The target is L-2-amino-thiazoline-4-carboxylic acid hydrolase from Streptomyces.

Target sequence: MTDSHTQPEMSAEAKAEMWKAMYFRAQAGMERYMVSHYGYGAIDEWIDFSAEATAKQSDRYKTEGALPFTQNLSRILGDCWGSDVTVREASVEESRVDIDNCGILSYRQGAAKLGIELTFDDPCREYCTKLQSSIAAKQDLSATFELKPGGCSWCFTRNAESPSEAS

Starting nanobody, numbered sequentially along its chain: QVQLVESGGGLVQAGDSLRLSCAASGLTFSDYDMGWFRQAPGREREFVASISPSGTRTYGTDSVKGRFAISRDNAKNTMYLQMNSLKPEDTAVYYCAAIKWYFWFFFDRYWGQGTQVTVSS

Binding has not been measured; every structure and outcome here is a computational prediction.

## Step 1: Position 107

Does changing the binder's phenylalanine 107 to glycine make a stronger or a weaker candidate? A weaker one, the prediction suggests.

Phe107, in CDR3, packs against Tyr61 in a target loop and hydrogen-bonds to it through its own backbone. The variant cannot be placed with confidence. Glycine removes the ring and adds flexibility, either of which could loosen this contact.

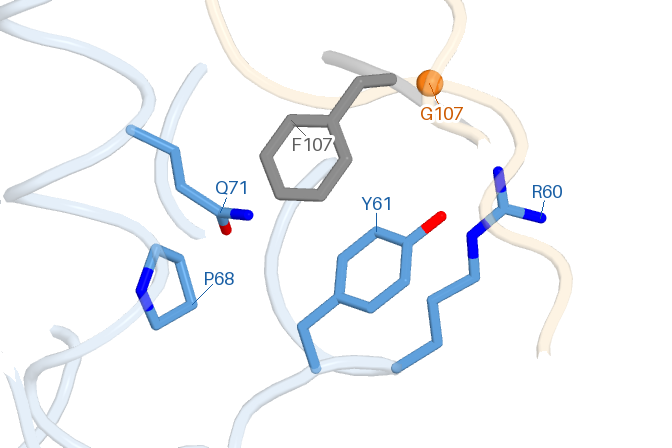
Phenylalanine 107 to glycine, with the old side chain gray, the new residue orange and the target's Arg60, Tyr61, Pro68 and Gln71 blue. The close-ups each come from a single predicted structure, whose polar contacts are dashed; the text counts only contacts that most of the models share.

## Step 2: Position 107

Is phenylalanine 107 to methionine an improvement or a regression? A large predicted regression.

Again no reliable pose emerges. Methionine is hydrophobic but flexible, and may be a poor replacement for a flat ring against the target's Tyr61.

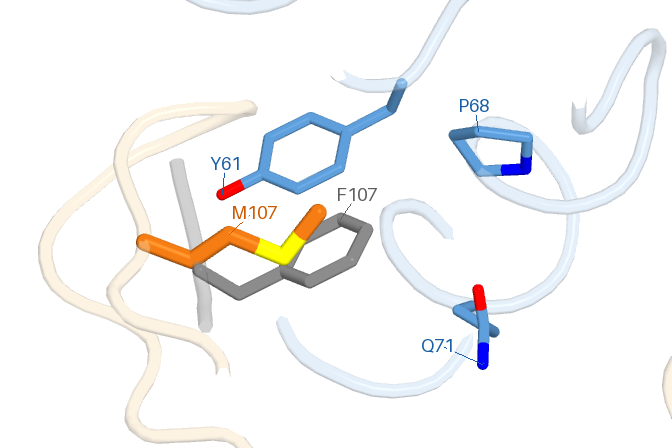
Phenylalanine 107 to methionine, near the target's Tyr61, Pro68 and Gln71.

## Step 3: Positions 56 and 106

Should we worry about changing threonine 56 to serine and phenylalanine 106 to asparagine? No, binding is predicted to improve, and this becomes the working design.

Position 56, in CDR2, makes no consistent target contact before or after. In CDR3, Phe106 lay against the target's Arg60, whereas Asn106 packs against and hydrogen-bonds to its Gln57. Pairing polar amides is a plausible benefit, though neither substitution is tested alone.

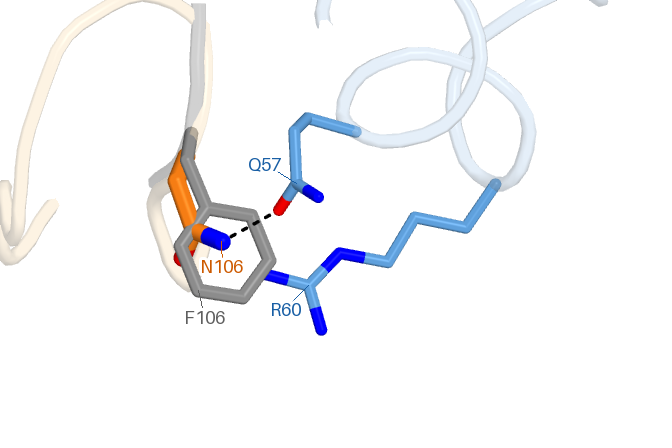
Phenylalanine 106 to asparagine, with the target's Gln57 and Arg60.

## Step 4: Position 59

Is binding enhanced by tyrosine 59 to glutamine? No, it is predicted to diminish.

Tyr59, in CDR2, packs against the target's Ser74, Val85 and Val87, bridging a helix and a strand, and hydrogen-bonds to Asp79 and the Ser74 backbone. Glutamine trades these contacts for hydrogen bonds to the valines' backbones, apparently a poor exchange.

Elsewhere, the binder's Phe105 gains contact with the target's Pro68, but its Asp33 stops packing against Arg75 and its Glu46 approaches the like-charged Glu89.

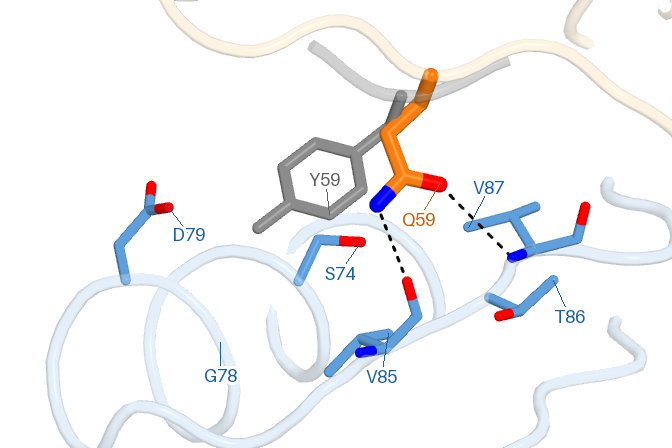
Tyrosine 59 to glutamine, among the target's Ser74, Asp79, Val85 and Val87.

## Step 5: Positions 52 and 59

Would serine 52 to tyrosine with tyrosine 59 to arginine give a stronger or a weaker candidate? Much weaker, according to the model.

Ser52, in CDR2, only grazes the target's Asp79, and the variant's position is uncertain. A ring at 52 may crowd the interface, or a charge at 59 may suit the target's valines poorly; the effects cannot be separated.

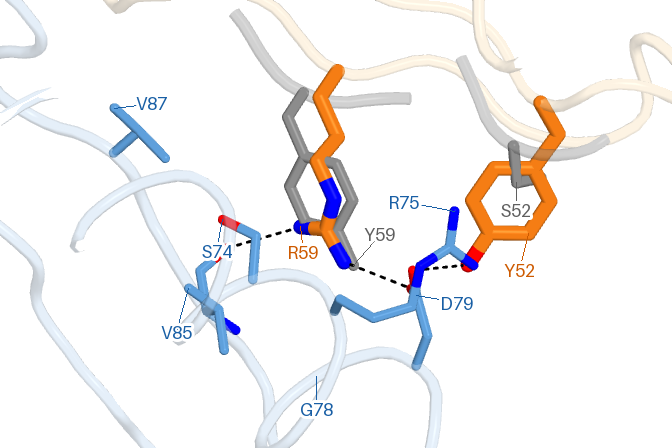
Serine 52 to tyrosine and tyrosine 59 to arginine, near the target's Ser74, Arg75, Asp79 and Val85.

## Step 6: Position 59

Does tyrosine 59 to phenylalanine improve on the working design or fall behind it? It is predicted to fall far behind.

Only the hydroxyl is removed, yet the model finds no convincing arrangement. Tyrosine's hydrogen bonds to the target's Ser74 backbone and Asp79 probably matter greatly. Glutamine, which can still hydrogen-bond, costs less.

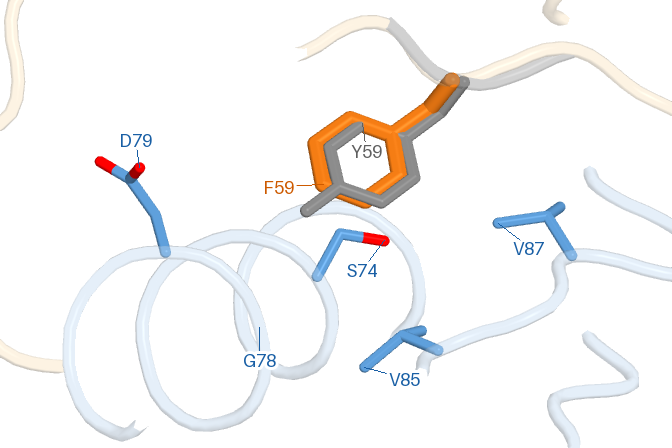
Tyrosine 59 to phenylalanine, beside the target's Ser74, Asp79, Val85 and Val87.

## Step 7: Positions 104 and 107

Is tryptophan 104 to leucine with phenylalanine 107 to glycine cause for concern? Yes, predicted binding worsens sharply.

Trp104, in CDR3, rests against the target's helical residues Ile76 and Gln132, while Phe107 holds its Arg60–Tyr61 loop. With both rings gone, no dependable pose remains. Glycine was already unfavorable in the starting design, so this pair cannot establish what leucine does.

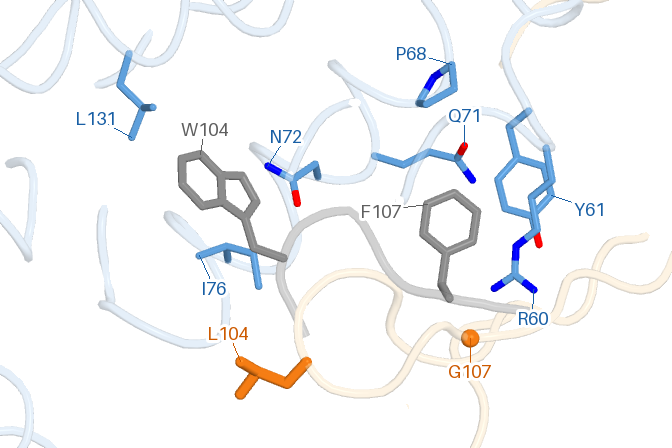
Tryptophan 104 to leucine and phenylalanine 107 to glycine, overlaid on the earlier pose with the target's Arg60, Tyr61 and Ile76.

## Step 8: Position 104

Does tryptophan 104 to leucine alone enhance binding? No, the model predicts a steep decline.

This substitution is enough to leave the pose unresolved. Leucine remains hydrophobic, but probably cannot cover the target's Ile76 and reach Gln132 as the broad indole ring does.

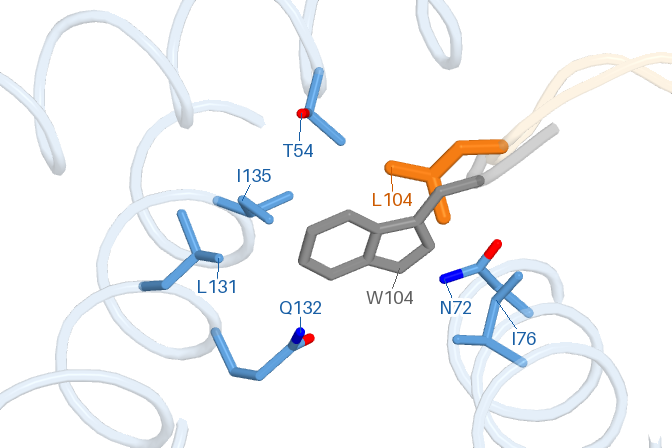
Tryptophan 104 to leucine, near the target's Asn72, Ile76 and Gln132.

## Step 9: Position 105

Is the candidate stronger or weaker with phenylalanine 105 changed to tyrosine? Stronger in the prediction, so the substitution joins the working design.

This CDR3 ring sits among target helices, touching Thr54, Ser58, Phe69, Asn72 and Ile135. Tyrosine keeps all but the Ser58 contact, preserves the backbone hydrogen bond to Asn72 and adds a hydrogen bond to Gln132. The gain likely comes from giving the hydroxyl a partner while retaining aromatic packing.

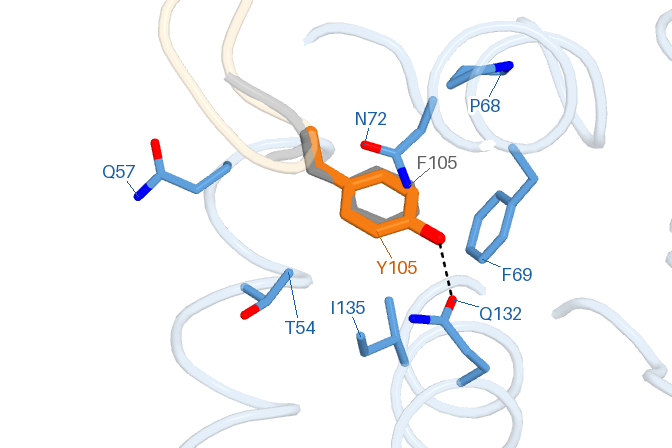
Phenylalanine 105 to tyrosine, surrounded by the target's Thr54, Phe69, Asn72, Gln132 and Ile135.

## Step 10: Positions 53 and 103

Do proline 53 to aspartate and phenylalanine 103 to asparagine bring an improvement or a regression? A predicted improvement, and both are carried forward.

In CDR2, Pro53 simply packed against the target's Arg75; the negatively charged Asp53 forms a salt bridge with it. In CDR3, position 103 gives up packing against the target's Gln57 and just brushes Ile76, while neighboring Trp104 gains contact with the target's Ile104. The charge pairing is an appealing explanation, but either substitution could be responsible.

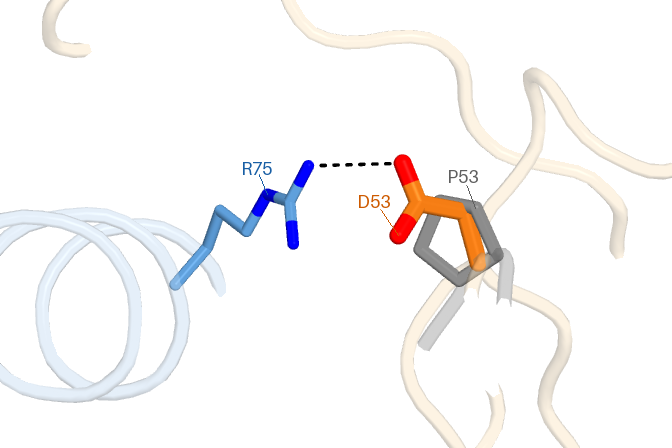
Proline 53 to aspartate, beside the target's Arg75.

## Step 11: Position 59

Is tyrosine 59 to phenylalanine a risk in this updated design? Yes, binding is expected to be much worse.

Phe59 still touches the target's Ser74, but loses the hydrogen bond to its backbone and the packing against Val85 and Val87. The binder also loses Arg57's salt bridge to Asp79, Asp62's backbone hydrogen bond to Arg88 and Trp104's contact with Ile104. The hydroxyl may help seat the ring and, through it, the wider interface.

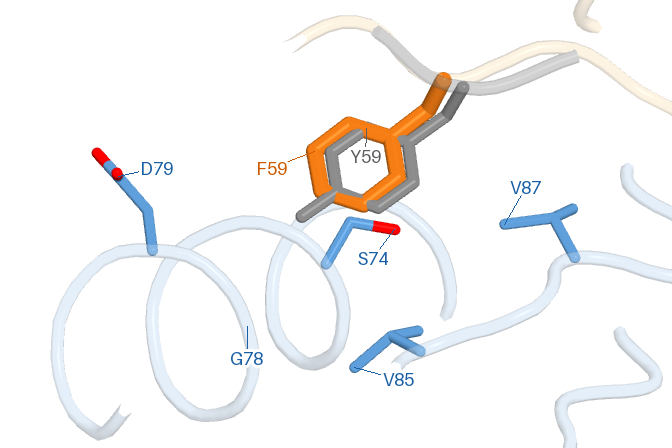
Tyrosine 59 to phenylalanine, with the target's Ser74, Gly78, Asp79, Val85 and Val87.

## Step 12: Positions 59 and 107

Is binding strengthened by tyrosine 59 to arginine with phenylalanine 107 to valine? No, it is predicted to weaken greatly.

The variant has no trustworthy placement. Arginine replaces the ring against the target's valines, and short, branched valine may not span Tyr61 and Pro68, both of which Phe107 now touches. Either could explain the loss.

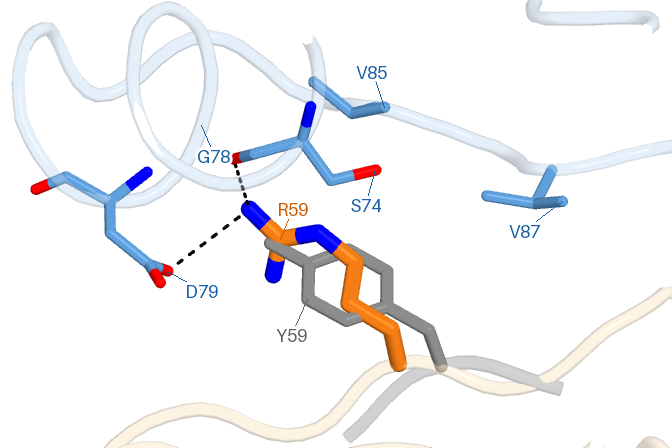
Tyrosine 59 to arginine, near the target's Ser74, Asp79, Val85 and Val87.

## Step 13: Positions 105 and 107

Would tyrosine 105 to leucine with phenylalanine 107 to glycine make a stronger or a weaker candidate? Far weaker, the model suggests.

Leucine lacks both the ring that meets the target's Phe69 and the hydroxyl available to Asn72 and Gln132. However, the pose is uncertain and glycine is unfavorable by itself, so leucine's share is unknown.

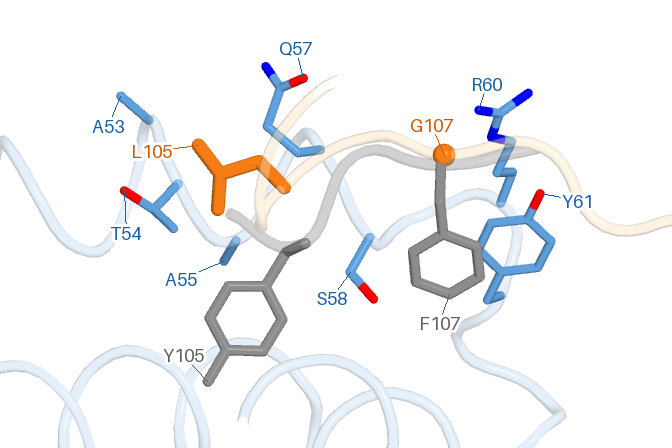
Tyrosine 105 to leucine and phenylalanine 107 to glycine, overlaid on the earlier pose with the target's Thr54, Gln57, Arg60 and Tyr61.

## Step 14: Position 107

In the current working design, is phenylalanine 107 to methionine an advance or a setback? A large predicted setback.

Like phenylalanine, methionine packs against the target's Tyr61 and Pro68 and makes backbone hydrogen bonds to Arg60 and Tyr61. The contacts therefore do not explain the result, although a rigid ring may fit more snugly.

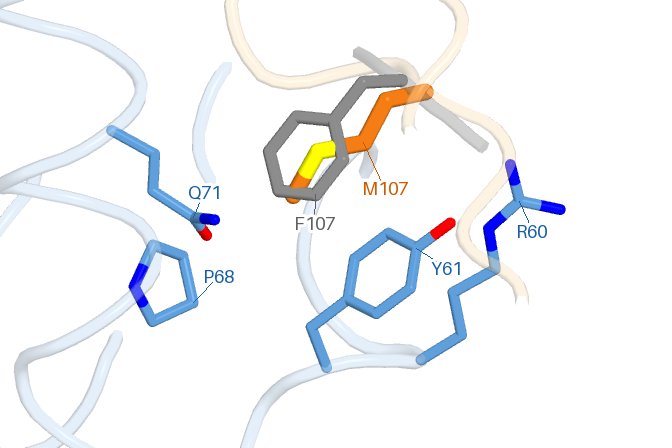
Phenylalanine 107 to methionine, alongside the target's Arg60, Tyr61 and Pro68.

## Step 15: Positions 59 and 101

Should tyrosine 59 to histidine with tryptophan 101 to phenylalanine worry us? Yes, computed binding deteriorates markedly.

Trp101, in CDR3, lies along a target helix, covering Gln71, Asn72, Arg75 and Ile76. The variant settles into no clear pose. Phenylalanine offers less surface, and histidine may not reach the Ser74 backbone as tyrosine does, but neither is isolated here.

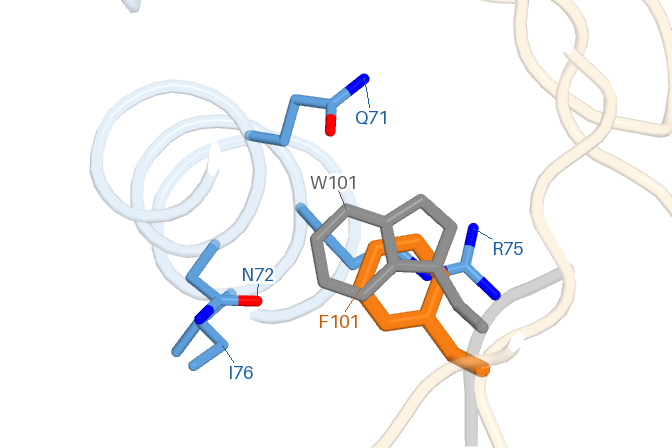
Tryptophan 101 to phenylalanine, by the target's Gln71, Asn72, Arg75 and Ile76.

## Step 16: Positions 57 and 99

Do arginine 57 to isoleucine and isoleucine 99 to leucine enhance binding? No, the prediction is much poorer.

Arg57, in CDR2, forms a salt bridge with the target's Asp79 and hydrogen-bonds to the Gly78 and Ser83 backbones. Isoleucine's side chain can do neither. Ile99, in CDR3, only skims the target's Gln71, making arginine's loss the likelier cause, though the pairing and an unreliable pose leave this unproven.

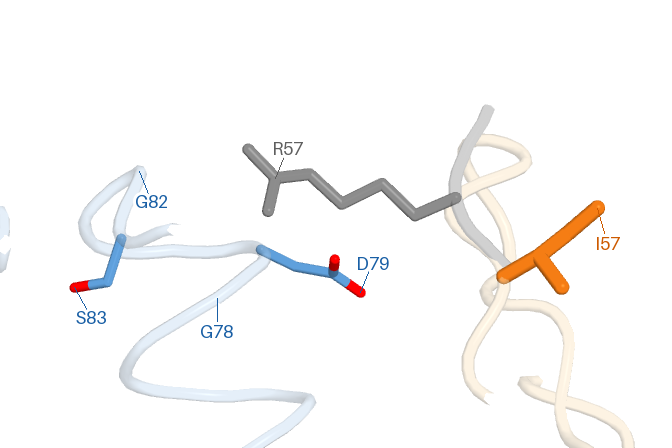
Arginine 57 to isoleucine, overlaid on the earlier pose with the target's Gly78, Asp79, Gly82 and Ser83.

## The resulting design

The best design comes from step 10 and carries Asp53, Ser56, Asn103, Tyr105 and Asn106. It is predicted to be far better than the starting nanobody, with moderate confidence in its interface.

Final sequence: QVQLVESGGGLVQAGDSLRLSCAASGLTFSDYDMGWFRQAPGREREFVASISDSGSRTYGTDSVKGRFAISRDNAKNTMYLQMNSLKPEDTAVYYCAAIKWYNWYNFDRYWGQGTQVTVSS

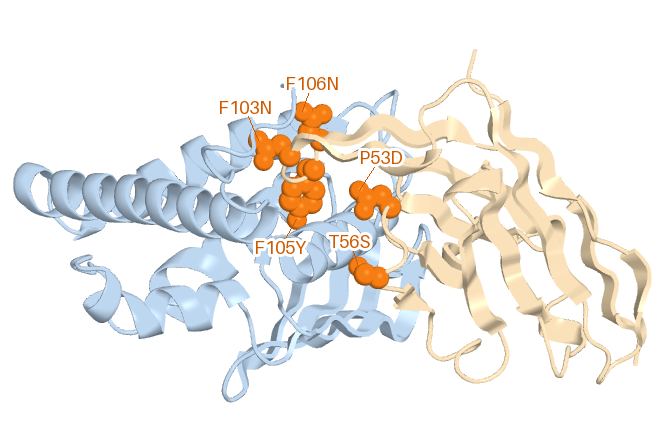
The final complex, with the target pale blue, the binder pale orange and side chains that differ from the start as orange spheres.

## What this target wants

The predictions favor specific aromatic side chains on the binder: tyrosine at 59 for the target's Ser74 and nearby valines, tryptophan at 104 against Ile76, tyrosine at 105 reaching Gln132, and phenylalanine at 107 against Tyr61 and Pro68.

With support only from paired substitutions, they also favor keeping Trp101 and Arg57, and placing aspartate at 53 opposite the target's Arg75 and asparagine at 106 opposite its Gln57. The rings at 103 and 106 appear dispensable. The binder's framework residues Phe37, Glu44, Phe47 and Asp62 also contact the target, but remain untested.

The changes the predictions most clearly discourage are removing the hydroxyl at 59 and replacing the rings at 59, 104 or 107 with non-aromatic side chains. At these positions, hydrophobicity alone appears insufficient.